The target is a DUF2267 domain-containing protein from Cyanophyceae. The site is a mostly helical surface where nonpolar side chains lie among charged ones, bordered by a loop near the C-terminus. The binder is a nanobody.

Target sequence: MVKLFNSRSLASRQTAEKSIRATFEVLANRMYGDEAKDLAAQIPEELGQYLRGHEGENGTYMSLDEFYSAIADKAGIEVTEARDQVRAIFAVIEEAVTPGQFNHLRTNLSDEYAELFPARGAASGR

Starting nanobody: QVQLVESGGALVQPGGSLRLSCAASGFTNIIYLMRWYRQAPGKEREWVAGMLSGVDVTSYEDSVKGRFTISRDDARNTVYLQMNSLKPEDTAVYYCNVYLGRDYWGQGTQVTVSS

A model of the two together, with the target as the first chain:
Amino acid sequence: MVKLFNSRSLASRQTAEKSIRATFEVLANRMYGDEAKDLAAQIPEELGQYLRGHEGENGTYMSLDEFYSAIADKAGIEVTEARDQVRAIFAVIEEAVTPGQFNHLRTNLSDEYAELFPARGAASGR
Amino acid sequence: QVQLVESGGALVQPGGSLRLSCAASGFTNIIYLMRWYRQAPGKEREWVAGMLSGVDVTSYEDSVKGRFTISRDDARNTVYLQMNSLKPEDTAVYYCNVYLGRDYWGQGTQVTVSS
């Protein structure tokens, strides 16, 4: 058994949790209406927990670049890393929710965020 | 450079079990999506299971739920697919995939379920 790697993985897990939290908190602020609540109902609790508690703080306009920058700042990571992480997280969202819910999210975020909603292909693998 | 190396494919009898491994390296990202796909002869490649790094989030295609389990050994940077109660329709080449804003693929490992 390799306790040393587990110690590194624990630190990596704490860093990963910070990044995931930052992503969903910023996403909750960006989304309009009840979208955060609807999304949280369909994704795993490990992710959905970070969408809750932002009532009254949502609906803040952000361009996609501002979205990535806000996440990078909150997570303490580079913007390019934030972009890659957000793409991975949105792929998980797509796997977890109905196609209708995913399309509703796309519409809620507008065409500016189109790169997070690629036409069916490699991103989701479905 | 991202490297994915699958192993563990074999010939097994219906009802048997098999564990596939995917050793992943060549990236430093903490958040990424690891997935297993499979492709039977004459069919399109299909998604089987996925796991988000850094948290305990996994997902499965309906036909494998309850039979297949994706897991990770952080010490070895290896992802596993435990396949139980194997059926002839599980016969396929199984591919490891890592998604880091784009897809990276392994070479595949053959699983054959036949009596």

All structures and binding outcomes here come from computational prediction, and none is measured. Residues are numbered sequentially along each chain, not by an antibody scheme. Every substitution is in the binder, and the starting sequence serves as the first lead.

Design 1 changes I to S at position 31 and R to Q at position 35, both in CDR1. I31 rests against target A16, I20, Q85 and I89, while R35 forms a salt bridge with target E95 and a hydrogen bond to the A123 backbone. Predicted affinity is far lower, and no reliable pose emerges. Losing either the nonpolar packing or the charge pair could be responsible.

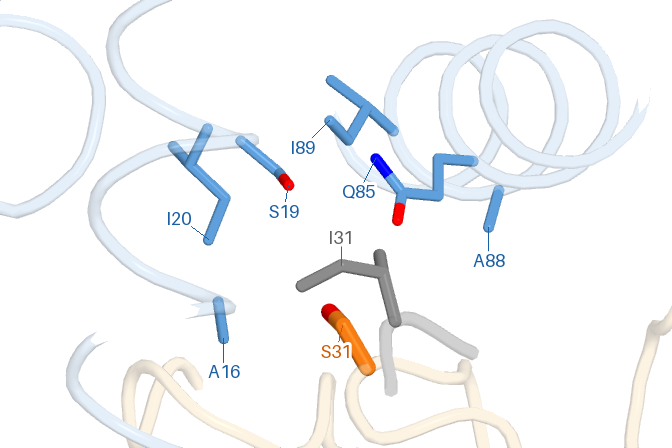
I to S at position 31, overlaid on the earlier pose near target A16, I20, Q85 and I89, with the old side chain gray, the new one orange and target residues blue. These views use one predicted model apiece and draw its polar contacts as dashes; the text follows the consensus of the predictions, so the two can differ.

Design 2 changes I to V at position 31, shortening the side chain that meets target A16, I20, Q85 and I89. It ranks higher and becomes the current lead. V31 keeps all but I89 in this model, and binder L52 now reaches target I20. Valine remains branched and nonpolar, and its smaller size may let the neighboring loop settle closer.

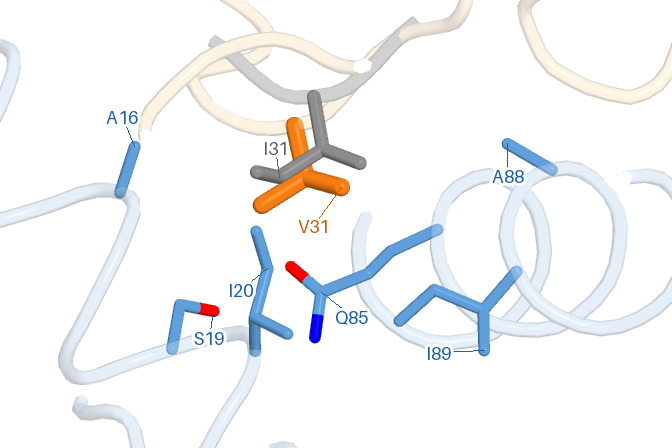
I to V at position 31, with target A16, I20, Q85 and I89.

Design 3 changes N to S at position 29 in CDR1 and V to Y at position 55 in CDR2. N29 only grazes target E81 and D84, and V55 lies against target I20. The design scores far below the lead. Yet S29 hydrogen-bonds to target Q85, and Y55 contacts target E17, I20, L47 and Y50, with a hydrogen bond to Y50. These gains do not explain the drop, though the ring may be too bulky.

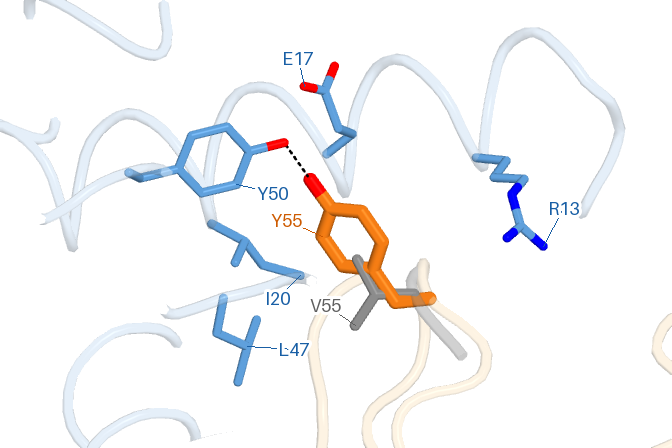
V to Y at position 55, with target E17, I20, L47 and Y50.

Design 4 changes I to S at position 30 and, in CDR3, Y to L at position 99. I30 touches target T15 and A16 and makes a backbone hydrogen bond to E81; Y99 covers target R87, A88 and A91. The modelled interaction gets stronger, and both substitutions carry forward. S30 still meets T15 and A16, and L99 keeps R87 and A88. Smaller side chains may fit these helix faces more easily, but neither substitution can be credited alone.

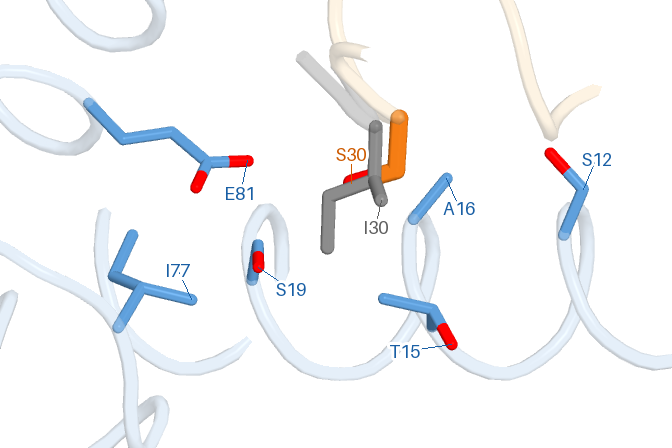
I to S at position 30, with target T15, A16 and E81.

Design 5 changes G to K at position 50 in CDR2 and L to Y at position 100 in CDR3. G50 is in marginal contact with target E95, as L100 is with target D84. This is a much poorer predicted binder, with no dependable placement on the target. Lysine could in principle pair with E95, but there may be no room where glycine sits, and the tyrosine could also interfere.

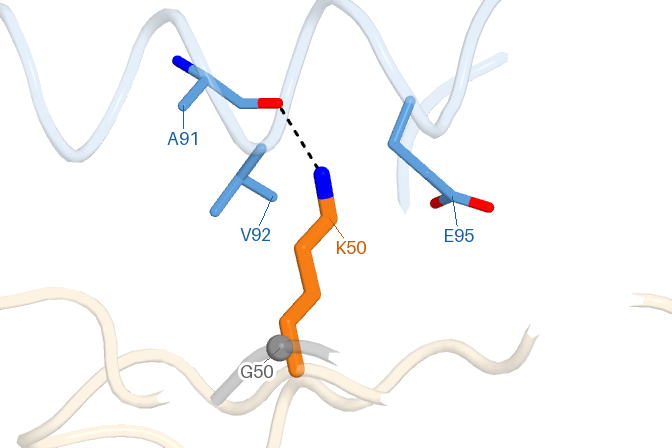
G to K at position 50, with target A91, V92 and E95.

Design 6 changes N to R at position 29 and G to E at position 54 in CDR2. N29 sits at the fringe of target E81 and D84, and G54 brushes target R13 and A16. The ranking is about the same, so the lead stays. R29 contacts E81 and forms a salt bridge with D84, while E54 touches target R8 and A16 and hydrogen-bonds to S12. The pose shifts, and the cost of rearranging may offset the new bonds.

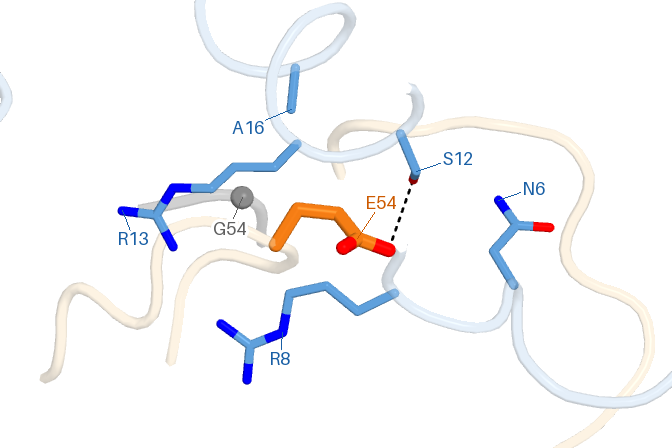
G to E at position 54, with target R8, S12, R13 and A16.

Design 7 makes a single substitution, G to D at position 54, where glycine lightly touches target R13 and A16. Predicted affinity is lower. D54 hydrogen-bonds to target S12 and binder N29 gains a hydrogen bond to target D84, but binder V31 loses target I20. Fitting a side chain here may loosen the nonpolar packing nearby.

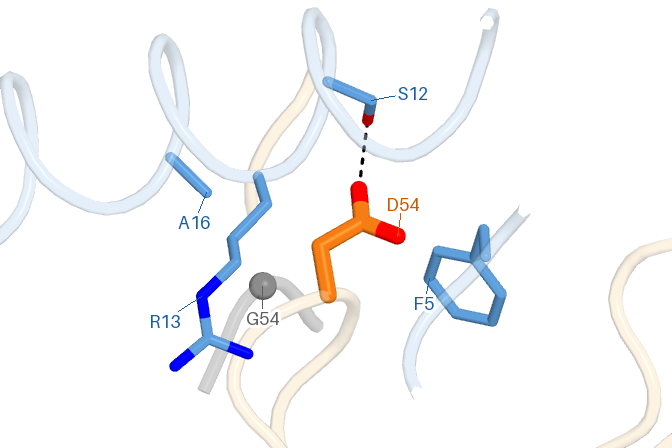
G to D at position 54, with target S12, R13 and A16.

Design 8 changes G to I at position 54, again beside target R13 and A16. The modelled interaction gets much weaker. I54 presses on target S12, R13 and A16, and the pose moves. With E, D and I all failing to improve on it, glycine probably suits this spot through its small size or backbone flexibility.

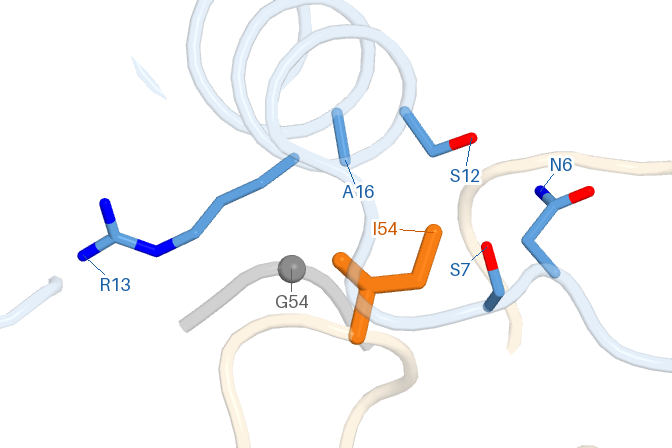
G to I at position 54, with target S12, R13 and A16.

Design 9 changes R to F at position 35 and D to E at position 103 in CDR3. R35 pairs with target E95, while D103 hardly reaches target S124. The design ranks far lower and has no trustworthy pose. Phenylalanine cannot replace the salt bridge, which seems a likelier cause than the mild change at 103, though neither is tested alone.

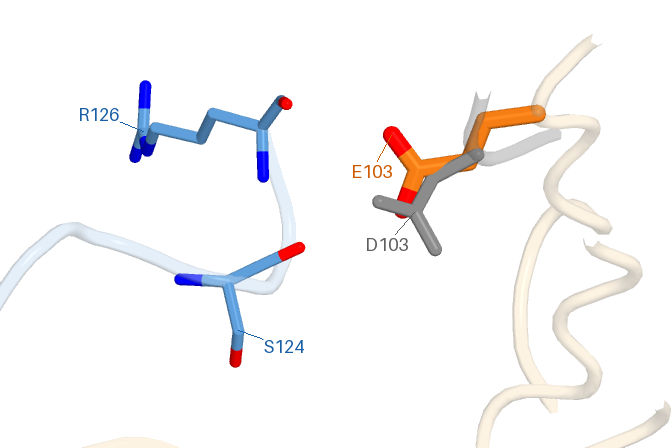
D to E at position 103, overlaid on the earlier pose near target S124 and R126.

Design 10 changes N to R at position 29 and V to S at position 31. N29 skims target E81 and D84; in the current lead, V31 nestles against target A16, I20, Q85 and I89. Predicted affinity falls steeply, and the binder's placement is uncertain. R29 is tolerated in design 6, whereas S31 also appears in design 1, so suspicion falls on a small polar residue facing a largely nonpolar patch.

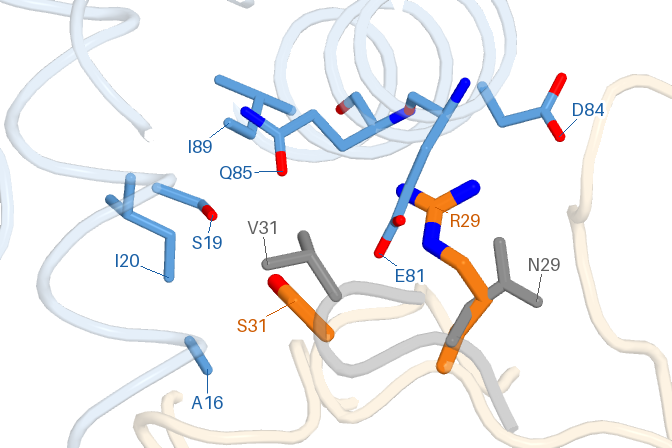
V to S at position 31 and N to R at position 29, overlaid on the earlier pose near target A16, I20, E81, D84, Q85 and I89.

Design 11 changes L to H at position 52 and V to T at position 57, both in CDR2. L52 bridges target I20 and V92, and V57 lies on target P44, E46 and L47. It scores far below the lead, without a credible pose. Both substitutions bring polar atoms to mostly hydrophobic surface, where burying them is probably costly.

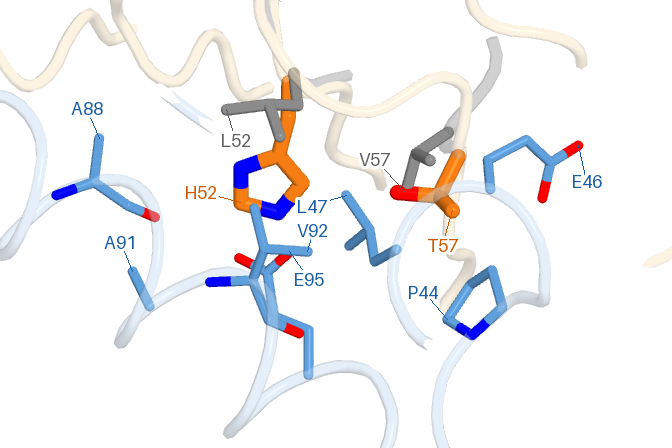
L to H at position 52 and V to T at position 57, overlaid on the earlier pose near target P44, E46, L47 and V92.

Design 12 changes L to Y at position 33 in CDR1 and S to R at position 59 in CDR2. L33 touches target A91 and V92, and S59 hydrogen-bonds to target E95. Predicted affinity is essentially unchanged, and neither substitution is kept. Y33 retains its packing and adds a hydrogen bond to E95, while R59 bonds to the E95 backbone and touches target A96. Binder L52 and D74 pick up target L47 and S9, respectively. This region seems to accept larger residues without rewarding them.

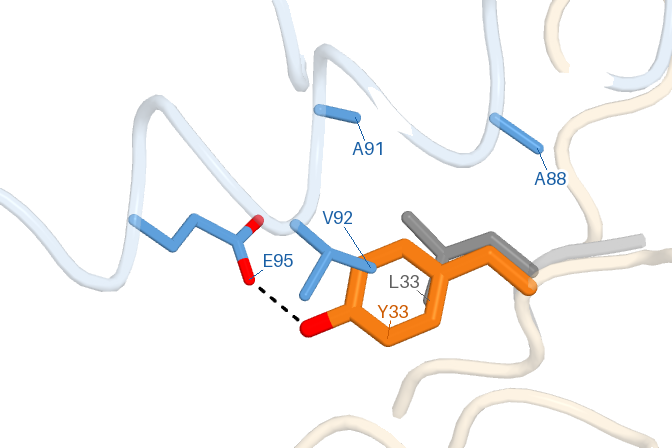
L to Y at position 33, with target A91, V92 and E95.

Design 13 changes V to L at position 31 and Y to L at position 32. V31 occupies the target patch of A16, I20, Q85 and I89, and Y32 just reaches target A88. The result is a poorer predicted binder. L31 meets the same residues, and L32 has no consistent contact. Binder L100 gains target D84, but binder S30 and L99 lose target A16 and A88, respectively. The longer residue at 31 may push its neighbors away, or the ring at 32 may have supported the loop.

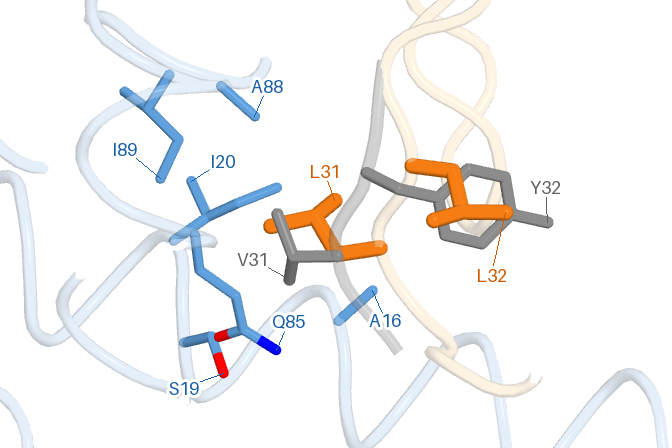
V to L at position 31 and Y to L at position 32, with target A16, I20, Q85, A88 and I89.

Design 14 changes V to I at position 55 and L to V at position 100. V55 contacts target I20, and L100 grazes target D84. It scores above the current lead and replaces it. I55 spreads across target E17, I20, E46 and L47, V100 stays marginal, and framework D74 gains a salt bridge with target R13. Isoleucine plausibly fills space that valine leaves open, without the bulk of tyrosine, although V100 may contribute too.

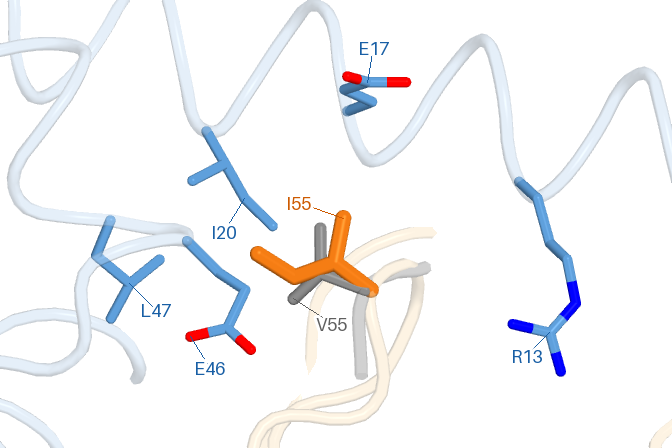
V to I at position 55, with target E17, I20, E46 and L47.

Design 15 changes L to Y at position 99 and D to Y at position 103. L99 rests on target A88, and D103 has no lasting target contact. The modelled interaction gets weaker. Y99 lies on target D84 and R87, and Y103 on target S124 and G125. The backbone hydrogen bond of binder G101 moves from target R87 to D84. Binder S30 gains one to target E81, while binder L52 loses target I20. The rings may nudge the binder off its preferred seat.

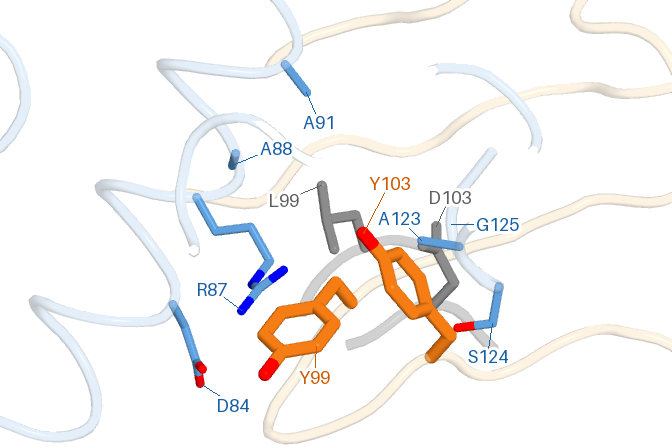
L to Y at position 99 and D to Y at position 103, with target D84, R87, A88, S124 and G125.

Design 16 changes L to Y at position 99 and G to R at position 101. L99 contacts target A88, and the G101 backbone hydrogen-bonds to target R87. It ranks far lower, and no convincing pose is found. Y99 allows a pose in other designs, so R101 is the likelier culprit, perhaps by distorting the loop or placing a positive charge beside R87.

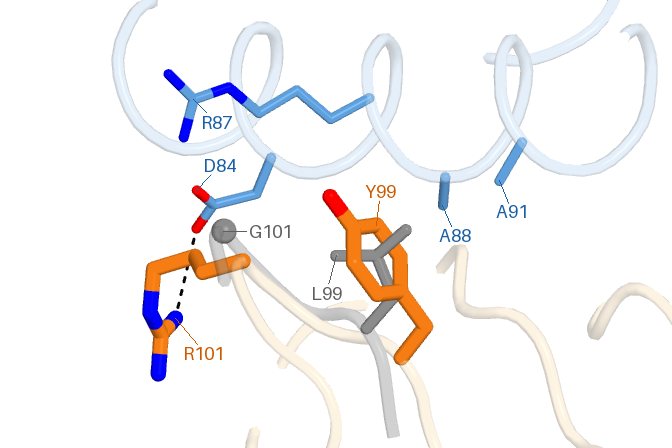
L to Y at position 99 and G to R at position 101, overlaid on the earlier pose near target D84, R87 and A88.

The best overall is design 14, which ranks far above the start and has a confidently predicted interface. It carries I to S at position 30, I to V at 31, V to I at 55, Y to L at 99 and L to V at 100.

Final nanobody: QVQLVESGGALVQPGGSLRLSCAASGFTNSVYLMRWYRQAPGKEREWVAGMLSGIDVTSYEDSVKGRFTISRDDARNTVYLQMNSLKPEDTAVYYCNVLVGRDYWGQGTQVTVSS

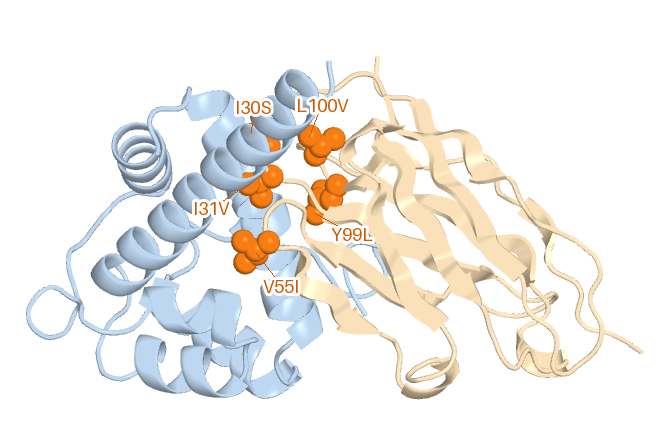
The final complex, with the target pale blue, the binder pale orange and side chains that differ from the start as orange spheres.

For this target, the predictions favor closely fitting aliphatic side chains at the center of the interface. Binder V31, L52 and I55 surround target I20, L33 and L52 cover target V92, V57 meets target P44 and L47, and L99 rests on target A88. Valine at 31 is the only gain isolated by a single substitution; S30, I55, L99 and V100 arrive in pairs.

Around that center, the favored design keeps complementary polar groups. Binder R35 and S59 engage target E95, D56 and D74 pair with target R13, and N29 hydrogen-bonds to target D84. Framework Y37, W47 and W105 contact the target's C-terminal loop. Glycine is preferred at 54 and, on less direct evidence, at 50 and 101.

The predictions argue against polar residues at 31, 52 and 57, removing the charge at 35, and tyrosine at 55 or 99, though these all come from paired substitutions. Added contacts and hydrogen bonds often bring no predicted gain here, and modest adjustments in side-chain size fare best.